# Exploring a minibinder for a VTC domain-containing protein

The target is a bacterial VTC domain-containing protein.

Target sequence: MALEYRNELKYVVSSRQIAILRNRIRPLMALDAHTGTKGKYTIRSVYFDDYRNICYLENADGTSPREKFRIRIYNADEKVIRLELKRKEGGKTHKDSCFLTFEQCQAFLTGEGMPCEDGYPPILQKFILKYRAERYRPKVIVEYEREPYVYKAGNVRVTFDTDIRSSNRVEAFFEKDLFARPVMPTGSHLMEVKYDEFLPDIIYNSLQADGLSQETFSKYYLCRRYNIGGVKKNGL

Starting binder sequence: NDEEIKTMLRLFFIALFEADTNKEEAVKKLEDFMKKNGIDPDDVNVEIEYVDSGKGEIPVSLTIDFKNQ

Computed backbone of the complex, before any changes:
């Protein structure tokens, strides 16, 4: 297992800023037309948290949970299901994942869980143990449209994640037409920039737009806070 | 049937892209995926194109060709 640390920058961006940035980077970066109509796909994730909601409660400015588990599908389709573990170390992010069957995913969504078996991938074994011992349970569905761009030098990825929305109906994870509520101010979206060692000057310069500032951003925290709604924590 | 195979292979490509899967690993995972889903390599040619970034290979496209005329 090669440990691959990537730099990750996040920016809250307007629809107007996306249009400007897209026009600047399109001649420089490749968009894979096979990823769907016009190079976008829907990402739907269900996030898990323990019975104390520790991941939610610890998500303050500059402080993130060290580990987050989620199950992810694409274009609301059940044929490819991934369990993901996201870990943060020293401001860098590492991901681990494995495929799940539909039946395995349903067992975690319904509260049934699974017995642990030695033949399972390590990430699944870890998740089963957390599910039992810490009562990790599905908390919220996060869904958005992703428009990805790649540049070979520096292994750069720029993504526009638009229409970020949430649903508490975790049992409906596989419904094609899941109703999900927007969680961003109208016209606000997310740009993520990931790269290995360096961000090439040509890409860096293309990403300069008025009013951009790097931010700490958690889709999980935002969607949980929004769905918790009327519960205030001193100024929330 | 051909549309179902296309849909599955496109979802598989999205998953490889999202996981930053390198070329060697992607070849193995593609073989496993096709076997699991009953996709016969004698009926369809699947190719994932990569570009070399100097430090790794970036997946950029998926080509699906059905072999039986």
């Amino acid at each position: 297992m090669a440990l691959e640390y990537r730099n990750e920058l996040k920016y809250v961006v307007s629809s107007r800023q996306i249009a400007i940035l897209r026009n600047r980077i399109r001649p420089l970066m490749a968009l894979d037309a096979h990823t769907g109509t016009k190079g976008k796909y829907t990402i739907r994730s269900v996030y898990f948290d323990d019975y104390r909601n520790i991941c939610y409660l610890e998500n303050a400015d500059g402080t993130s949970p060290r580990e987050k588990f989620r199950i992810r599908i694409y274009n609301a389709d059940e044929k490819v299901i991934r369990l993901e573990l996201k870990r943060k170390e020293g401001g860098k992010t590492h991901k681990d994942s494995c495929f799940l069957t539909f039946e395995q995913c349903q067992a975690f969504l319904t509260g049934e869980g699974m017995p642990c078996e030695d033949g399972y991938p390590p990430i699944l074994q870890k998740f089963i143990l957390k599910y039992r011992a810490e009562r990790y349970r599905p908390k919220v569905i996060v869904e958005y449209e992703r428009e990805p761009y790649v540049y070979k030098a520096g292994n750069v990825r720029v993504t526009f994640d638009t229409d970020i929305r949430s649903s508490n109906r975790v049992e409906a994870f596989f419904e094609k037409d899941l109703f999900a509520r927007p969680v961003m101010p109208t016209g606000s979206h997310l740009m993520e920039v990931k790269y290995d060692e360096f961000l090439p000057d040509i890409i860096y310069n293309s990403l300069q737009a008025d009013g951009l500032s790097q931010e700490t951003f958690s889709k999980y925290y935002l969607c949980r806070r929004y769905n918790i709604g009327g519960v205030k924590k001193n100024g929330l | 049937n051909d549309e179902e195979i296309k849909t599955m292979l496109r979802l598989f490509f999205i998953a490889l892209f999202e996981a930053d899967t390198n070329k060697e690993e992607a070849v193995k995972k593609l073989e496993d995926f096709m076997k699991k889903n009953g996709i016969d390599p004698d009926d369809v040619n699947v190719e994932i194109e990569y570009v070399d970034s100097g430090k790794g290979e970036i997946p950029v496209s998926l080509t699906i060709d059905f072999k039986n005329q």

Nothing here is measured in a lab: all structures and effects on binding are computed predictions.

## Candidate 1: F to G at position 17

Changing F to G at position 17, in the binder's first helix, lowers predicted affinity. The phenylalanine rests against the target's P148, V150 and R157, with a backbone hydrogen bond to R157. Glycine only grazes R157, so the missing ring probably explains the loss. The starting design stays.

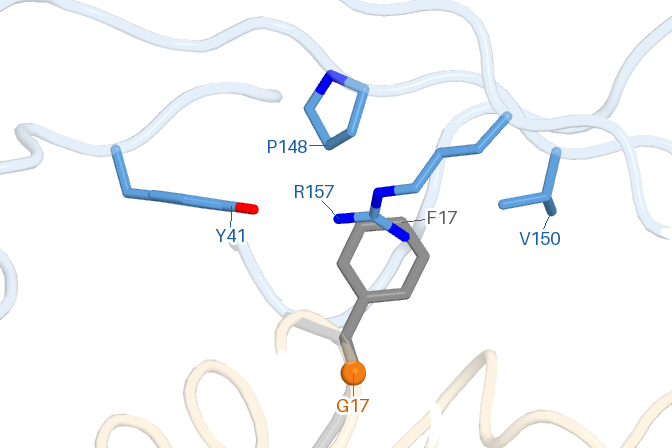
F to G at position 17, with the old side chain in gray, the new residue in orange and target residues Y41, P148, V150 and R157 in blue. Each close-up shows one of several predicted models, with close polar atoms joined by dashes; only those that persist from model to model count as bonds in the text.

## Candidate 2: G to I at position 54

With G to I at position 54, in a binder loop, the modelled interface improves. Glycine has no lasting contact with the target, whereas isoleucine lies against target E4 and D196 and makes a backbone hydrogen bond to D196. The branched side chain adds contact surface and may also steady a flexible loop. This becomes the best design so far.

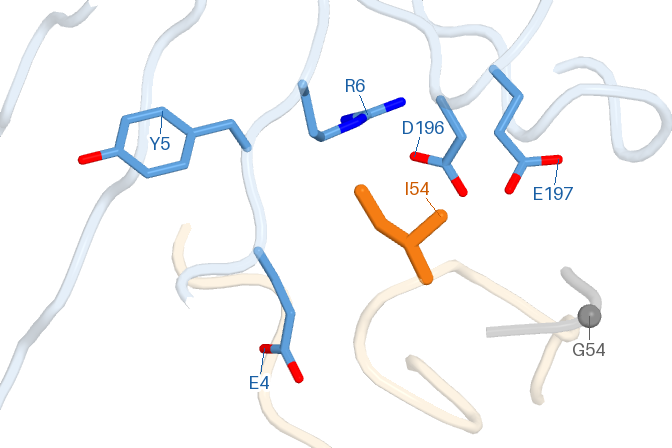
G to I at position 54 near target E4, D196 and E197, with the old binder laid onto the new pose.

## Candidate 3: V to T at position 51

V to T at position 51, in the binder's first strand, is predicted to be harmful. Both residues touch target K152, but nearby binder I54 loses its contact with target E4 and its hydrogen bond to D196. Swapping a methyl for a hydroxyl may unsettle the adjoining loop. Valine stays.

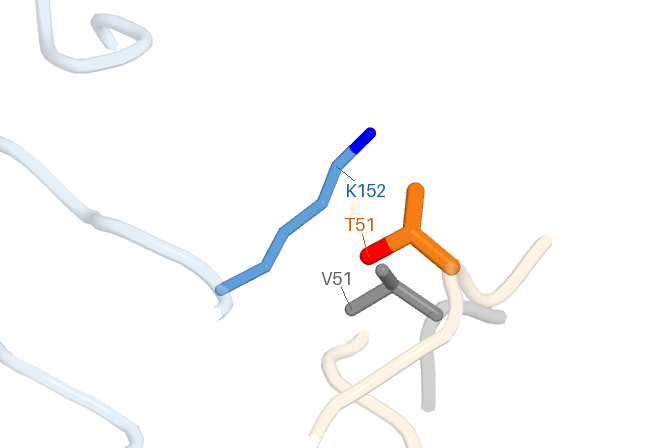
V to T at position 51 beside target K152, with the old binder laid onto the new pose.

## Candidate 4: I to L at position 54

Predicted affinity is about the same after I to L at position 54. Leucine gives up the contact with target E4 but keeps both the packing and the backbone hydrogen bond at D196, suggesting that D196 is the more important partner. The best design so far keeps isoleucine.

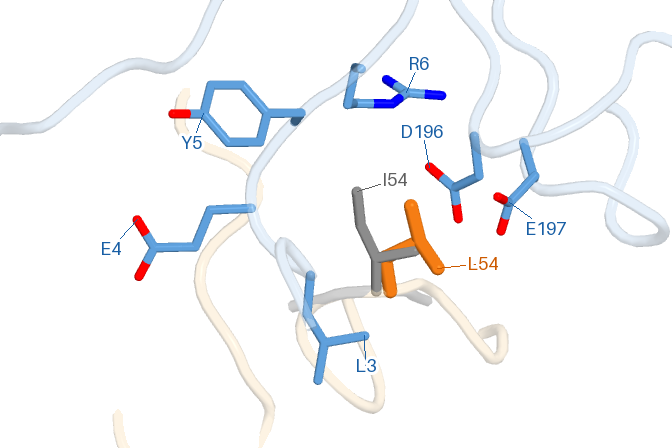
I to L at position 54, with target E4, R6 and D196.

## Candidate 5: A to Y at position 15, V to H at position 60

This candidate pairs A to Y at position 15 with V to H at position 60, and the modelled interface deteriorates sharply. In the first helix, alanine fits against target Y74, R82 and F99; tyrosine trades Y74 for V80. In the second strand, histidine keeps valine's contact with target V150 and adds K152. Meanwhile, binder E18 loses its salt bridge to target R72.

The bulky tyrosine may crowd the helix, but either mutation could be responsible. Neither is kept.

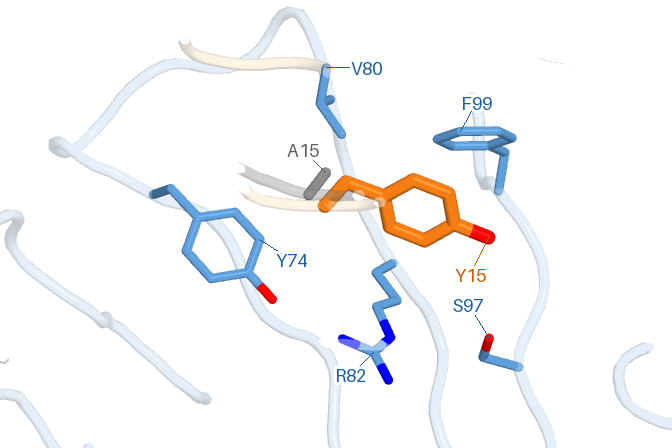
A to Y at position 15 among target Y74, V80, R82 and F99.

## Candidate 6: E to V at position 18

E to V at position 18, in the first helix, gives far lower predicted affinity. The glutamate forms salt bridges with target R72 and R146, hydrogen bonds to Y41 and lies against Y41 and Y74. With valine, the binder cannot be placed reliably on the target. A short, nonpolar side chain presumably cannot satisfy this charged, polar patch, and glutamate stays.

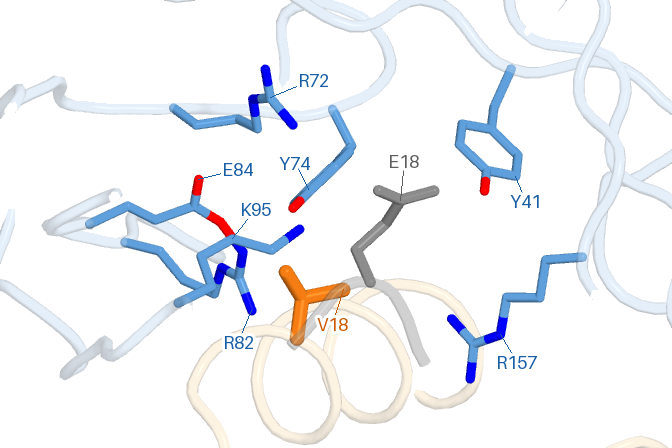
E to V at position 18 near target Y41, R72 and Y74, with the variant laid onto the earlier design's pose.

## Candidate 7: A to E at position 15

On its own, A to E at position 15 is predicted to be very harmful. Glutamate gains a salt bridge to target R82 but, like tyrosine, exchanges the Y74 contact for V80. The likely problem is length: a complementary charge seems unable to make up for a poor fit. The mutation is dropped.

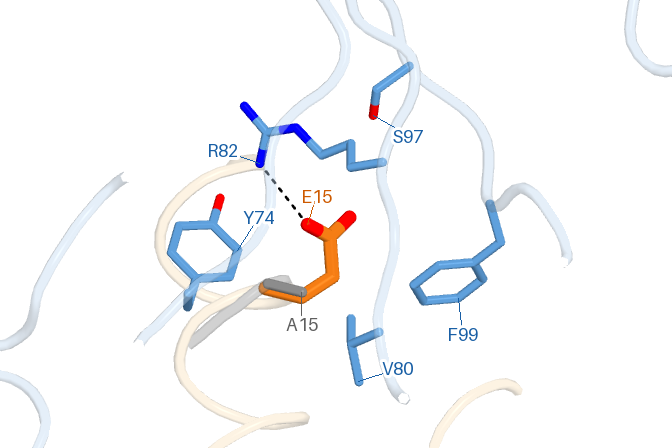
A to E at position 15, surrounded by target Y74, V80, R82 and F99.

## Candidate 8: D to P at position 20

The modelled interface deteriorates with D to P at position 20, in the loop after the first helix. Aspartate forms salt bridges with target R6 and R157, while proline touches only L3. Losing the charge is a plausible cause, and proline's rigid backbone may contribute. Binder I54 also loses its hydrogen bond to target D196. Aspartate stays.

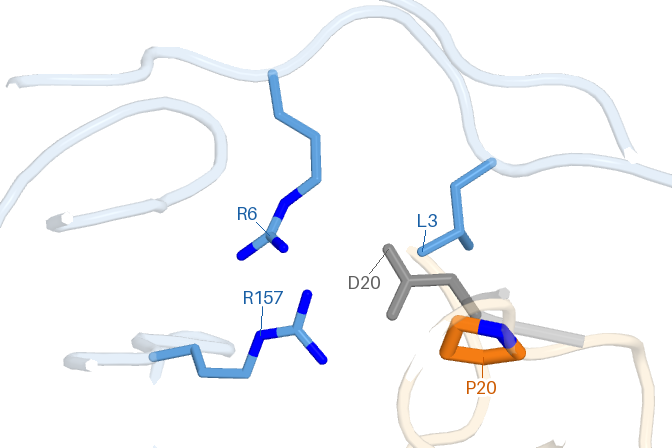
D to P at position 20, with target L3, R6 and R157.

## Candidate 9: F to E at position 33, S to F at position 61

Together, F to E at position 33 and S to F at position 61 make predicted affinity much lower. Binder F33, in the second helix, leans on target V80, and binder S61, in the second strand, hydrogen bonds to target H34. Neither replacement holds a stable contact, and the binder shifts on the target. Losing either the hydrophobic contact or the polar one could be to blame. Both mutations are discarded.

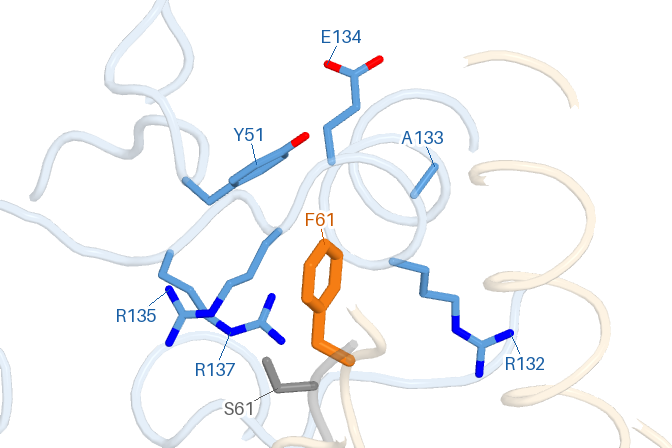
S to F at position 61, with target Y51, R132, E134 and R135 drawn and the old binder laid onto the new pose.

## Candidate 10: A to D at position 15, K to A at position 29

Combining A to D at position 15 with K to A at position 29 is predicted to be helpful. Aspartate forms a salt bridge with target R82 and reaches V80 while still touching Y74, which the longer glutamate does not manage. In the second helix, alanine only brushes target F99, where lysine made fuller contact. Binder E18 loses its salt bridge to target R72, so that link appears dispensable.

Aspartate may supply charge at a length that fits, though the gain cannot be assigned to either mutation alone. Both enter the best design so far.

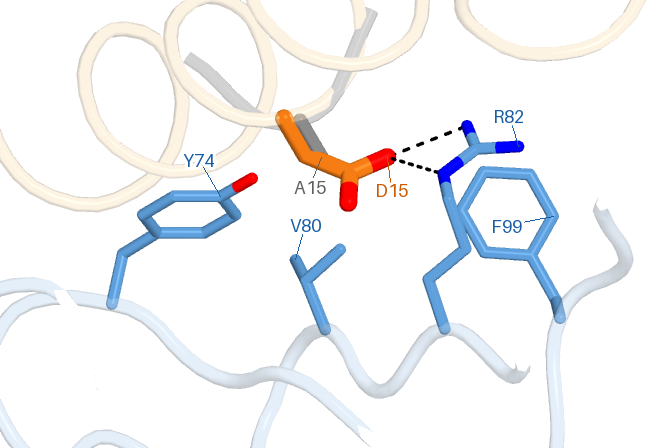
A to D at position 15 beside target Y74, V80, R82 and F99.

## Candidate 11: D to S at position 15, K to E at position 28

D to S at position 15 plus K to E at position 28 is predicted to be harmless, with no real gain. Serine loses the salt bridge but still touches target Y74 and R82, and binder E18 regains target R72. Position 28, in the second helix, has no lasting target contact either way. This hints that small size matters more than charge at position 15. Neither mutation is carried forward.

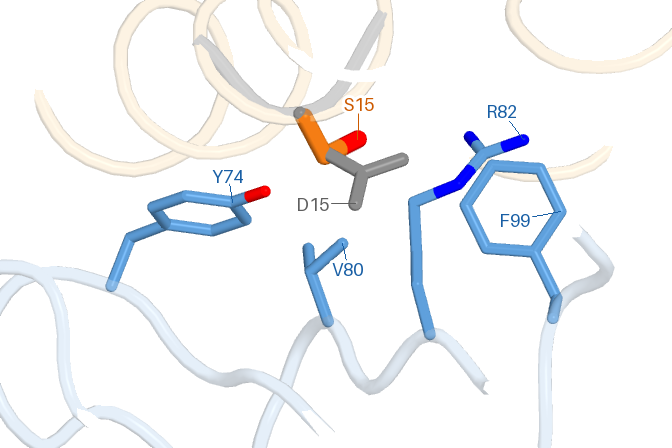
D to S at position 15, with target Y74, V80, R82 and F99.

## Candidate 12: D to E at position 20, D to P at position 52

Predicted affinity is higher with D to E at position 20 and D to P at position 52. Glutamate preserves the salt bridges to target R6 and R157, and its longer chain now also lies against both arginines. Position 52, in the first strand, only skims target N155 and D196 before and after.

Closer packing at the arginines could explain the gain, as could a backbone stiffened by proline. The pair joins the best design so far.

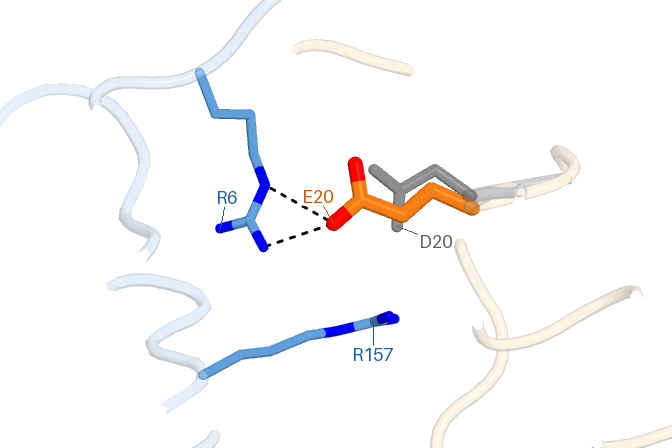
D to E at position 20 next to target R6 and R157.

## Candidate 13: F to L at position 17, L to V at position 62

When F to L at position 17 accompanies L to V at position 62, the modelled interface deteriorates. Binder L17 makes only glancing contact with target D32, H34 and R157, losing the ring's packing and the backbone hydrogen bond. In the second strand, valine gains a contact and a backbone hydrogen bond with target H34 that leucine lacked. The lost ring is the likelier cause, given the glycine result, but it is not isolated here. Both mutations are dropped.

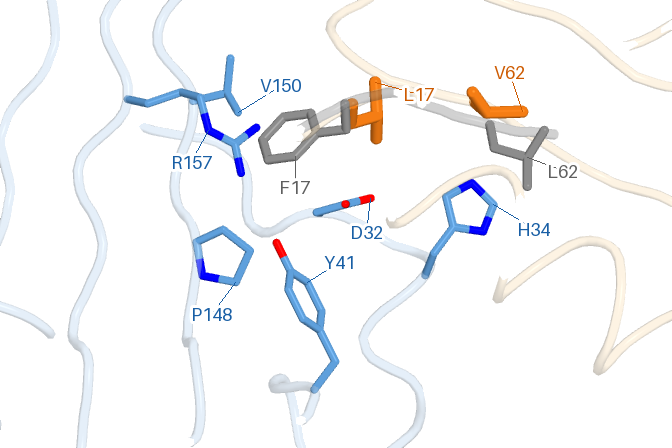
F to L at position 17 and L to V at position 62, with target D32, H34, P148, V150 and R157.

## Candidate 14: L to R at position 16

L to R at position 16, in the first helix, is predicted to be severely harmful. Leucine scarcely reaches target R82, yet with arginine no dependable binding arrangement emerges. That faint contact does not explain the result; repulsion from R82 or a disturbed binder fold are possibilities. Leucine stays.

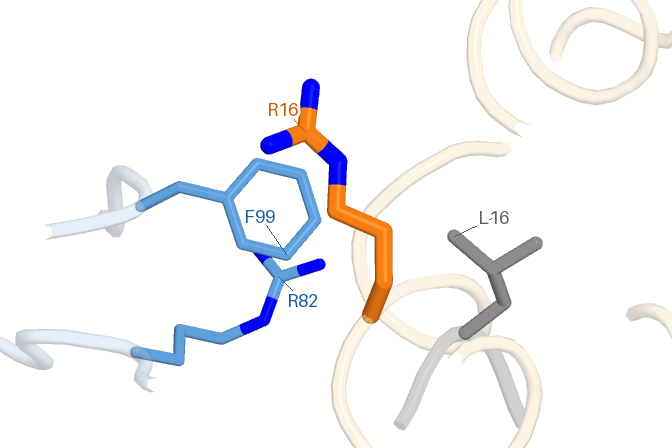
L to R at position 16 near target R82 and F99, with the variant laid onto the earlier design's pose.

## Candidate 15: F to Y at position 17

F to Y at position 17 leaves predicted affinity essentially unchanged. Tyrosine meets target H34 instead of P148 and V150, but retains the packing and backbone hydrogen bond at R157. An aromatic ring against that arginine seems to be what counts. Phenylalanine is retained.

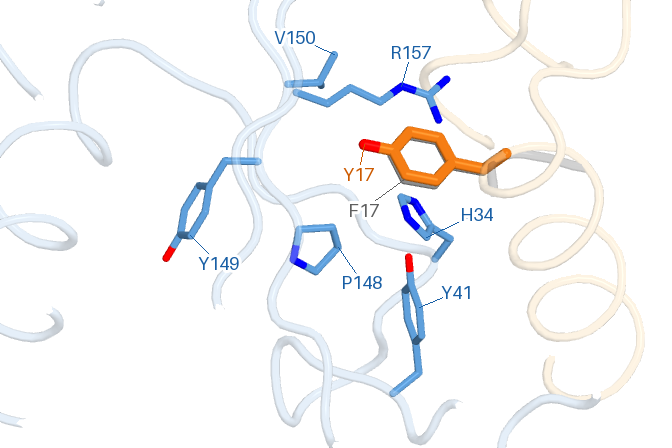
F to Y at position 17 among target H34, P148, V150 and R157.

## The best design overall

The best design is candidate 12, with far higher predicted affinity than the start and a confidently modelled interface. It carries A to D at position 15, D to E at position 20, K to A at position 29, D to P at position 52 and G to I at position 54.

Final binder sequence: NDEEIKTMLRLFFIDLFEAETNKEEAVKALEDFMKKNGIDPDDVNVEIEYVPSIKGEIPVSLTIDFKNQ

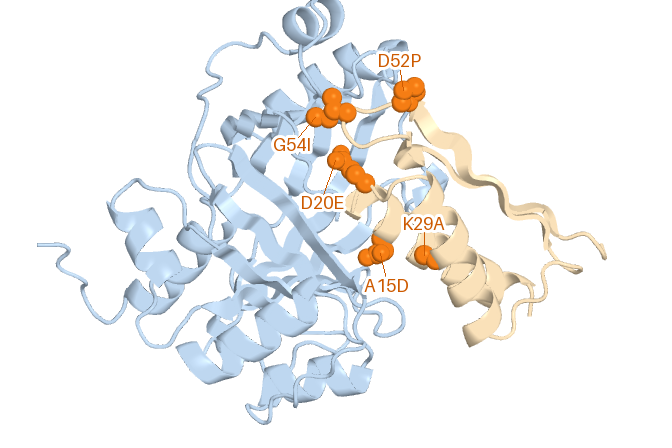
The final complex, with the target in pale blue, the binder in pale orange and side chains that differ from the start as orange spheres.

## What this target wants from a binder

The predictions favor an interface built on the binder's first helix and the loop after it. That means an aromatic ring at position 17 against target R157, glutamate at 18 facing target Y41, Y74 and R146, and an acidic residue at 20 for target R6 and R157. Position 15 suits a short side chain that stays in touch with target Y74 and R82. Farther along the binder, the predictions favor isoleucine or leucine at 54 against target D196, and valine over threonine at 51.

They disfavor long side chains at binder position 15, arginine at 16, removing the ring at 17, valine at 18 and proline at 20. Putting glutamate at 33 together with phenylalanine at 61 is also predicted to be very costly.